# Reshaping an antibody against a PTS EIIA domain

The target is a PTS EIIA type-2 domain-containing protein from an uncultured bacterium: MGSKKRVFEQAGVLFEAHLGLARSVIFDSLFAREKLGSTGLGQGVAIPHGRIKGLKQAAGAFMRLASPVPFDSPDGRPVNLLFILLVPEQATEEHLQILSELAQRFSDRAFRENLQQASDVTAVISLFQA

The starting binder is an antibody Fv: VH: QVQLVQSGAEVRKPGASVKVSCKASGDSFSKYIYSWVRQAPGQGLEWMGGILLFFDYINYAQAFQGRVTITANESTSTAYMELSSLRSEDTAIYYCARGDIFYRSGDYWGAGTLVTVSS VL: DIQMTQSPSTLSASIGDRVTITCRASEGVYSRLAWYQQKPGKAPKLLIYKASSLQSGAPSRFSGSGSGTDFTLTISSLQPDDFATYYCQQLRKSPYTFGGGTKLEIK

A model of the two together, with the target as the first chain:
């Protein structure tokens, strides 16, 4: 059974390949934030996030899970659409704006449905460029 | 449906502190920004600061930096604002307002708490 | 800080009039602007968010327009319930400043 913890482990692997930081640093930041309260938004969506010491720019990764995982979301629904956001330790307002825009996009049912049906990374990237 | 219930009116002397509470009904308390906005008699609205637990975000207007402390308790769904070193010009109605993570505009407001600072 | 300049500060109008209130930001705020109505002794009430989106429960005679620095609140046909003070607020950058207000009075 997929789990929140396993999702964060997979995210750590993904970001290690792109950022050069140890995957344990990524996992620890995401999990520490999640322990303060679920980053699930409802409707099968979550935006896990964490602050990373030494990170120069915010970085994001989209994950669509084959099987939804329990995420303690406010509507009780499991999550299969995730955007994982890593932010620099020192920035607050700029990164709140990124989070706000992501949450707005995910509140749109058509946007969620398009993400569920997208077959490749280019289609997913194009949806976020709008 | 959502209600923001604020604590009652306060009278204080200059130099004292005051702490106002704002209890929210509904779910997902941590996913909203709770802002404090004051209004002196006959004056406009002044944003003081806000807290959003979801993103570990707290920010204050520069005019209040060093005198205002905004906190929140998710288990009781309550936001707090404490203003120290009170002056007579701090006499105002203090509102709490809830904003969603998307637009952050105050979609629900408390009824306000009158704070009177007088010798 | 982003300064928000509302005009006019006071506006007299008759029932049925089309009323326009403006708000100017000292720097661009995209569409991150809200409009509020406040009646004496009451908390502000959200009318418009995201510059032009009507808040649920707000009367359809209210509309908002603009982006960047120049914004307008319009009441298409003024009703008795609309006599109040109106505030804009920018939500692009903390502190989330308000305009000085526009008091709408019966003529």
């Amino acid at each position: 059974m997929g789990s929140k913890k396993r999702v964060f482990e997979q995210a750590g692997v993904l970001f290690e390949a792109h950022l050069g930081l140890a995957r344990s640093v990524i996992f620890d930041s995401l999990f520490a934030r999640e322990k303060l309260g679920s980053t699930g938004l409802g409707q099968g969506v979550a935006i896990p996030h964490g602050r990373i010491k030494g990170l120069k720019q915010a970085a994001g990764a989209f994950m669509r899970l084959a099987s939804p995982v329990p995420f303690d979301s406010p509507d009780g629904r499991p999550v299969n659409l995730l955007f994982i956001l890593l932010v620099p330790e020192q920035a607050t307002e700029e990164h709140l704006q990124i989070l706000s825009e992501l949450a707005q996009r995910f509140s749109d049912r058509a946007f969620r449905e398009n993400l569920q049906q997208a077959s490749d990374v280019t289609a997913v990237i194009s949806l976020f460029q709008a | 449906q959502v209600q923001l219930v604020q604590s009652g009116a306060e009278v204080r002397k200059p130099g004292a502190s005051v702490k106002v509470s704002c209890k929210a009904s509904g779910d997902s308390f941590s996913k909203y920004i709770y802002s404090w906005v004051r209004q002196a008699p006959g004056q406009g609205l002044e944003w003081m600061g806000g807290i959003l637990l979801f993103f570990d975000y707290i920010n204050y207007a520069q005019a209040f930096q060093g005198r205002v402390t905004i906190t929140a308790n998710e288990s009781t769904s309550t936001a707090y604002m404490e203003l120290s070193s009170l002056r007579s010009e701090d006499t105002a109605i203090y509102y709490c307002a809830r904003g969603d993570i998307f637009y952050r505009s105050g979609d629900y407001w408390g009824a306000g708490t009158l704070v009177t600072v007088s010798s | 800080d982003i300064q928000m300049t509302q005009s006019p500060s006071t506006l007299s109008a008759s029932i049925g009039d089309r009323v326009t209130i403006t708000c100017r930001a000292s720097e661009g705020v995209y569409s991150r602007l809200a409009w509020y109505q406040q009646k004496p002794g009451k908390a502000p009430k959200l009318l418009i968010y995201k510059a032009s989106s009507l808040q649920s429960g707000a009367p359809s005679r209210f509309s908002g327009s603009g982006s960047g620095t120049d914004f307008t609140l319009t009441i298409s046909s003024l009703q008795p319930d609309d006599f109040a003070t109106y505030y804009c607020q920018q939500l692009r950058k903390s502190p989330y400043t308000f305009g000085g207000g526009t008091k709408l009075e019966i003529k």

The target site centres on a helical stretch where hydrophobic Leu96 and Leu99 sit among polar Glu93, Gln97, Ser100 and Gln104. Nearby lie Arg33, the strand residues His49 and Arg51, and a loop from Ser38 to Leu41.

HC and LC mark the antibody's heavy and light chains, each numbered sequentially. All structures and effects here come from comparing computer predictions, not from measurements. Each round mutates the baseline, the best design so far.

## Round 1: HC Leu53→Glu and Ile101→Phe

Following HC Leu53→Glu and Ile101→Phe, the complex shows impaired predicted binding. HC Leu53 only grazes target Arg33, while HC Ile101 rests on target Leu99 and makes a backbone hydrogen bond to Ser100. The variant cannot be placed reliably, and the two effects cannot be separated.

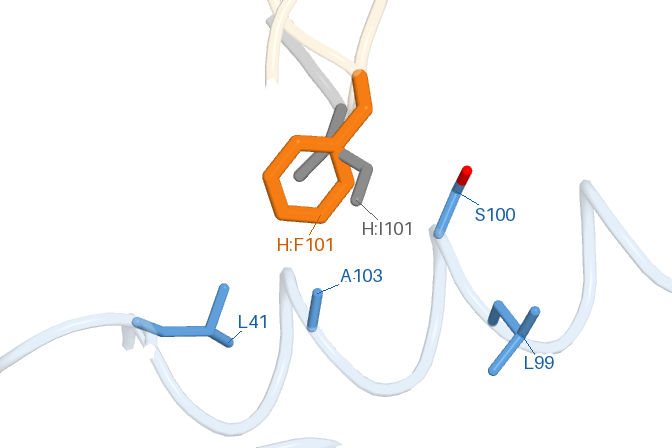
HC Ile101→Phe, old side chain gray and new orange, with target Leu99, Ser100 and Ala103 in blue. In every panel, a dashed line is a polar contact in that particular model; the text goes by what most predictions agree on, which may be fewer bonds.

## Round 2: HC Phe55→Gly

Think of HC Phe55→Gly as a downgrade to modelled binding. This CDR-H2 ring nestles against target His49, His95, Leu96 and Leu99. Glycine removes that packing and loosens the backbone, which may explain why no convincing pose emerges.

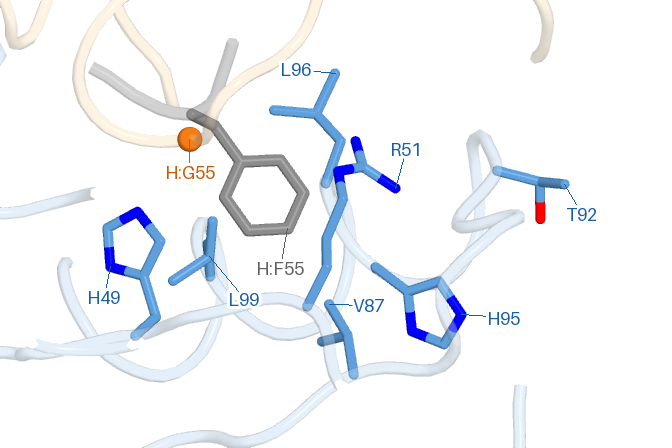
HC Phe55→Gly beside target His49, His95, Leu96 and Leu99.

## Round 3: HC Tyr103→Ser

The HC Tyr103→Ser variant's predicted affinity rises above the baseline, and the mutation is kept. The CDR-H3 tyrosine leans on target Gln104, whereas serine makes no lasting contact. The contacts alone do not explain the gain.

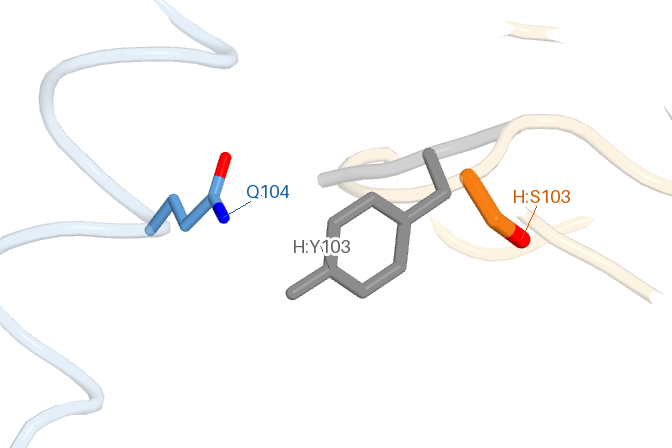
HC Tyr103→Ser beside target Gln104.

## Round 4: LC Arg92→Lys

LC Arg92→Lys: essentially no change in computed binding, so arginine stays. Both side chains are positive and merely brush target Glu93.

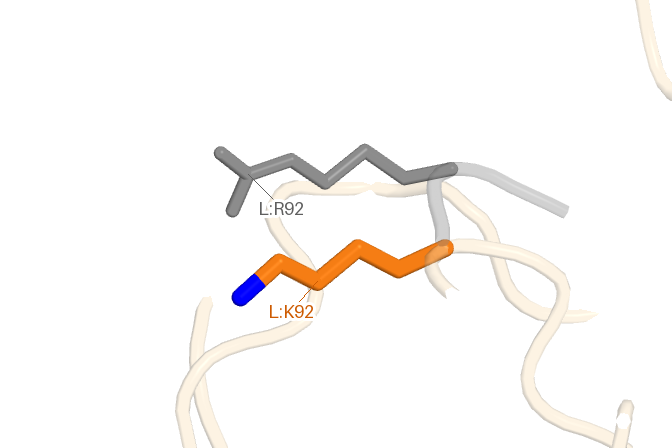
LC Arg92→Lys, with no target residue close enough to draw.

## Round 5: HC Phe55→Tyr

Next to the baseline, the HC Phe55→Tyr variant is predicted to bind far worse. Phenylalanine sits among target His49, Leu85, His95, Leu96 and Leu99, and adding one hydroxyl leaves the pose uncertain. This largely nonpolar pocket probably lacks the room or the hydrogen-bond partner for it.

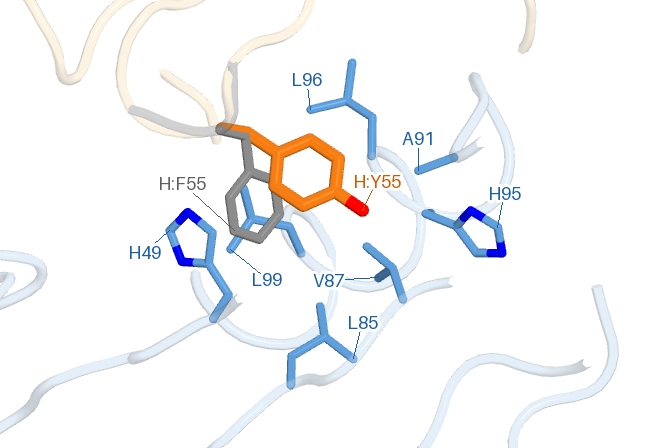
HC Phe55→Tyr with target His49, Leu85, His95, Leu96 and Leu99.

## Round 6: HC Leu52→Phe and Phe54→Asp

Following HC Leu52→Phe and Phe54→Asp, modelled binding weakens. HC Leu52 skims target Leu96 and Leu99. HC Phe54 covers target Thr39, Leu41, His49 and Leu99, with backbone hydrogen bonds to Arg33 and His49. The variant has no dependable pose. Burying a charge could be costly, though the added bulk at HC 52 may contribute.

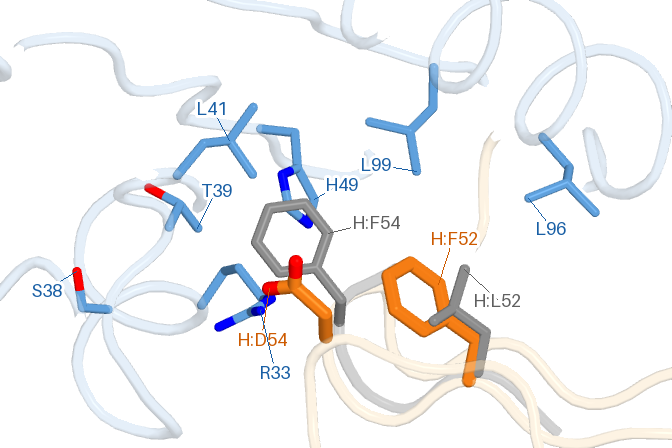
HC Leu52→Phe and Phe54→Asp overlaid on the earlier pose, near target Arg33, His49 and Leu99.

## Round 7: HC Ser28→Pro and Phe54→Gly

Think of HC Ser28→Pro with Phe54→Gly as a predicted downgrade. HC Ser28 hardly reaches target Pro74, so losing the well-packed ring seems the likelier cause. With two mutations and an unresolved pose, that remains an inference.

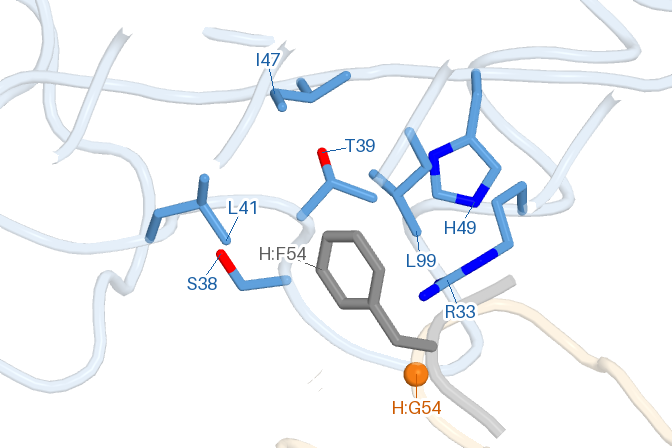
HC Phe54→Gly overlaid on the earlier pose, near target Thr39, Leu41, His49 and Leu99.

## Round 8: HC Lys31→Arg and Phe55→Ile

With HC Lys31→Arg and Phe55→Ile, expected affinity climbs far above the baseline, and both carry forward. In CDR-H1, lysine touches target Leu41 and hydrogen-bonds to the Gly40 backbone. Arginine, with more donor groups, bonds to the backbones of both target Ser38 and Gly40 and lies against Pro74.

Isoleucine keeps the ring's contacts except target Leu85 and adds a backbone hydrogen bond to Arg51, so this pocket apparently needs no aromatic. Elsewhere, HC Ile33 meets target Leu96 and HC Arg104 bonds to target Ser100, while HC Phe54 leaves target Leu41. Neither mutation can claim the gain alone.

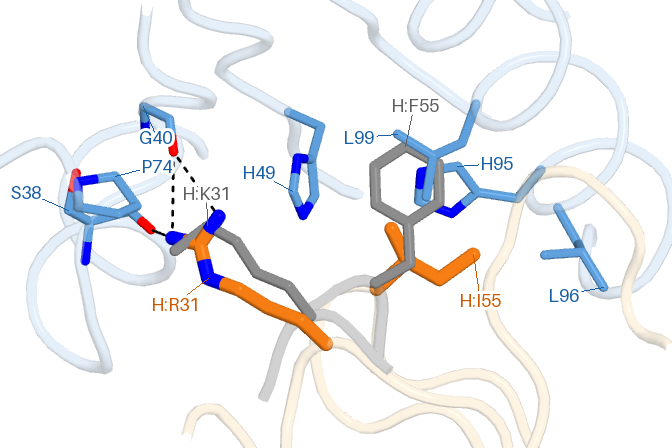
HC Lys31→Arg and Phe55→Ile with target Ser38, Gly40, His49, Pro74 and Leu96.

## Round 9: HC Arg31→Asn

HC Arg31→Asn: a much worse predicted binder. Arginine's hold on target Ser38, Gly40 and Pro74 disappears, as does the bond from HC Ile55 to target Arg51. Asparagine is probably too short to reach the loop.

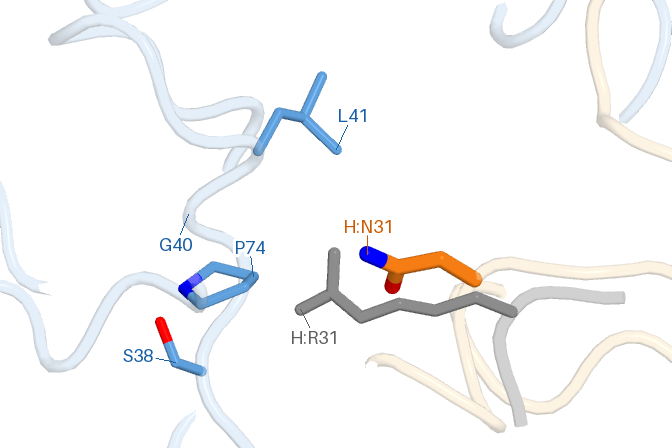
HC Arg31→Asn beside target Ser38, Gly40, Leu41 and Pro74.

## Round 10: HC Phe102→Glu and LC Ser94→Ile

Next to the baseline, the HC Phe102→Glu and LC Ser94→Ile variant is modelled to bind worse. Glutamate keeps target Gln104 but loses Ala103, while isoleucine presses on target Glu93, which serine only brushes. New hydrogen bonds link HC Asn59 to target Thr92 and the LC Arg92 backbone to target Gln97. Lost nonpolar packing may outweigh them.

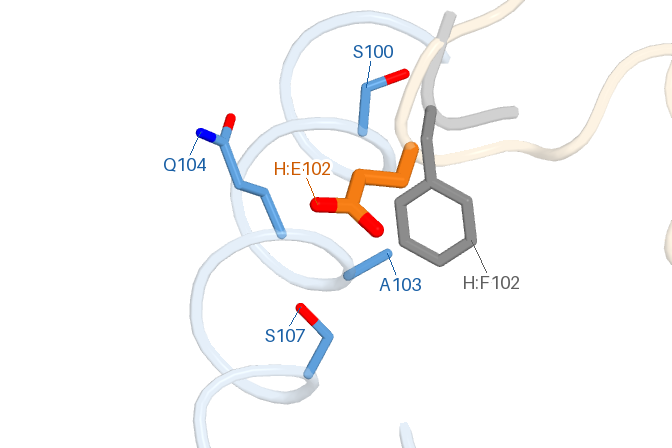
HC Phe102→Glu beside target Ala103 and Gln104.

## Round 11: HC Ile55→Met and LC Ser94→Ile

Following HC Ile55→Met and LC Ser94→Ile, computed binding falls sharply. Methionine retains target His95 and Leu99 but loses His49, Leu96 and the Arg51 bond. LC Ile94, like serine, only grazes target Glu93. HC Ile33 and Arg104 release target Leu96 and Ser100 respectively, although LC Arg32 gains a bond to target Gln97. Flexible methionine may fit less snugly than branched isoleucine, but its effect is not isolated.

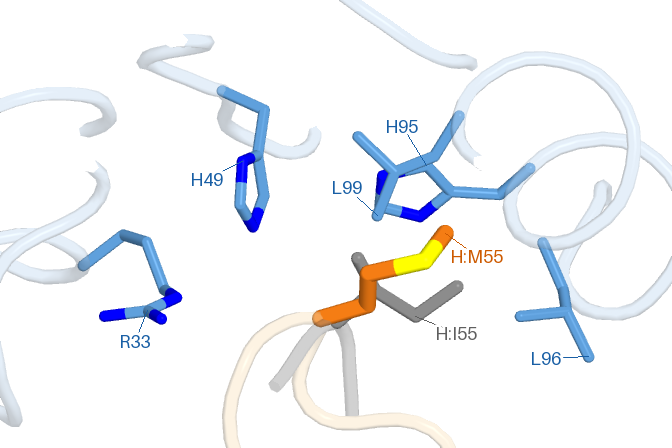
HC Ile55→Met among target His49, His95, Leu96 and Leu99.

## Round 12: HC Phe54→Leu and Tyr57→Asp

Think of HC Phe54→Leu with Tyr57→Asp as a major downgrade to predicted binding. Two rings go, including a tyrosine that covers target Thr92, Glu93 and Leu96 and hydrogen-bonds to Glu93. No trustworthy pose remains. Aspartate may repel that glutamate, and leucine may underfill phenylalanine's space.

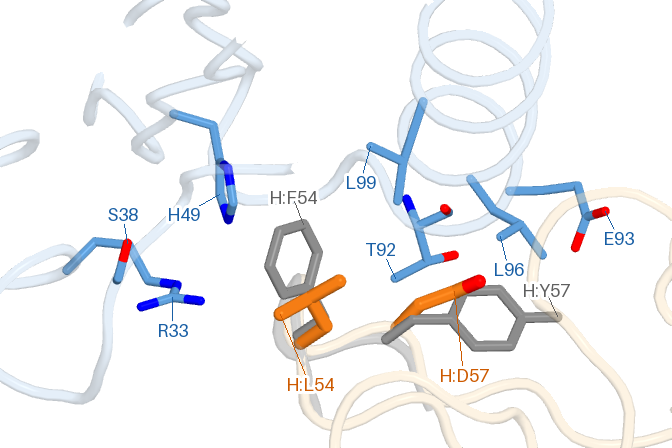
HC Phe54→Leu and Tyr57→Asp overlaid on the earlier pose, near target His49, Glu93 and Leu96.

## Round 13: HC Leu52→Arg

The HC Leu52→Arg variant's modelled affinity sinks far below the baseline. Leucine touches target Leu96 and Leu99 only lightly, yet the variant finds no clear placement. A large, charged side chain probably suits this greasy patch poorly.

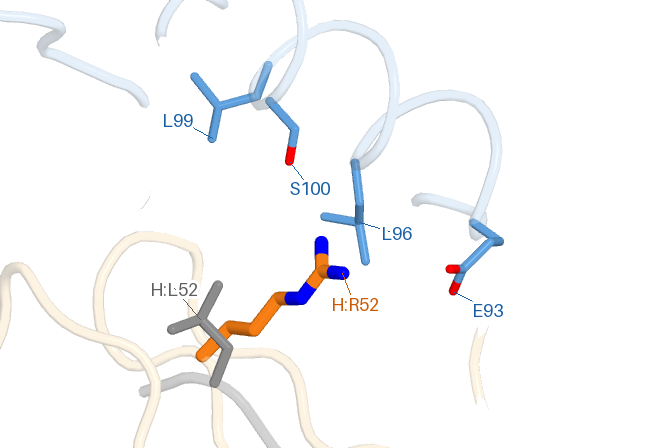
HC Leu52→Arg near target Glu93, Leu96, Leu99 and Ser100.

## Round 14: HC Phe102→Leu and LC Arg92→Glu

HC Phe102→Leu with LC Arg92→Glu: a better predicted binder, and the new baseline. Leucine preserves the packing against target Ala103 and Gln104. LC Glu92 trades a glancing contact with target Glu93 for a backbone hydrogen bond to Gln97, and HC Phe54 regains target Leu41. Either mutation could be responsible, and a backbone bond need not reflect the reversed charge.

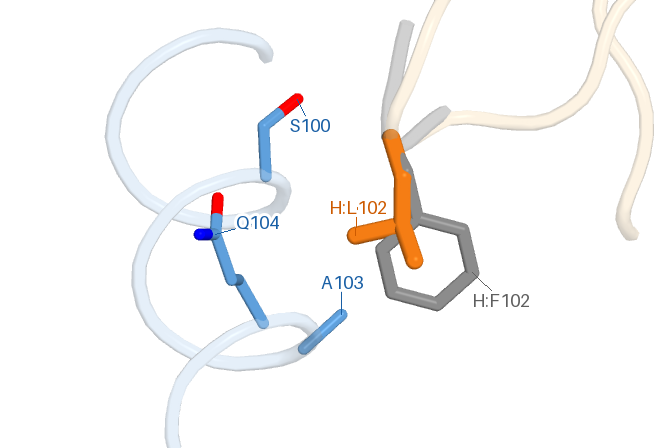
HC Phe102→Leu beside target Ser100, Ala103 and Gln104.

## Round 15: HC Leu52→Glu and Phe54→Gln

Next to the baseline, the HC Leu52→Glu and Phe54→Gln variant is expected to bind far worse. Two hydrophobic neighbours of target Leu99 turn polar, and the pose becomes uncertain. Stripping water from these groups probably costs more than the surface repays.

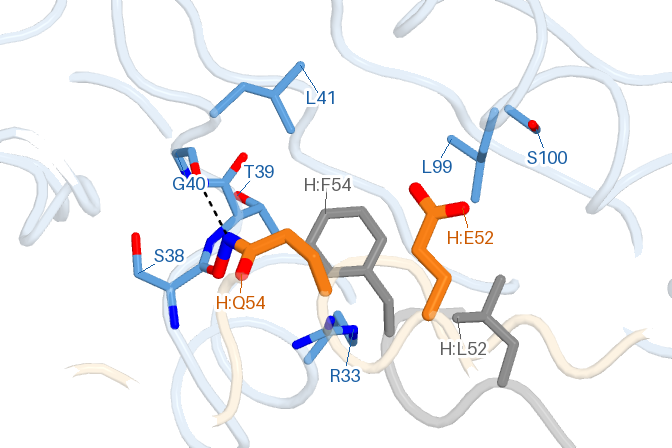
HC Leu52→Glu and Phe54→Gln near target Arg33, Thr39, Leu41 and Leu99.

## What this target wants

The best design combines HC Lys31→Arg, Phe55→Ile, Phe102→Leu and Tyr103→Ser with LC Arg92→Glu, and is predicted to bind far better than the start: VH: QVQLVQSGAEVRKPGASVKVSCKASGDSFSRYIYSWVRQAPGQGLEWMGGILLFIDYINYAQAFQGRVTITANESTSTAYMELSSLRSEDTAIYYCARGDILSRSGDYWGAGTLVTVSS VL: DIQMTQSPSTLSASIGDRVTITCRASEGVYSRLAWYQQKPGKAPKLLIYKASSLQSGAPSRFSGSGSGTDFTLTISSLQPDDFATYYCQQLEKSPYTFGGGTKLEIK

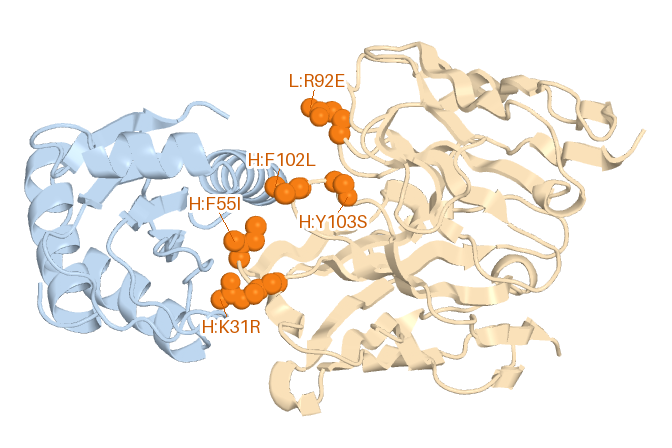
The final complex, target pale blue and binder pale orange, with mutated side chains as orange spheres.

The predictions favor a hydrophobic CDR-H2 against target His49, Leu96 and Leu99: leucine at HC 52, phenylalanine at HC 54 (only ever replaced alongside another mutation) and branched isoleucine at HC 55. They also favor a long hydrogen-bond donor, arginine, at HC 31 to reach the target loop's backbone.

Along the helix, HC Ile101 and Leu102 supply nonpolar packing, while HC Tyr57 and Arg104 and LC Glu92 and Tyr96 provide hydrogen bonds to target Glu93, Gln97 and Ser100. HC 103 fares better with serine than tyrosine.

The predictions argue against charged or polar residues at HC 52 and 54, glycine, tyrosine and possibly methionine at HC 55, and a short side chain at HC 31.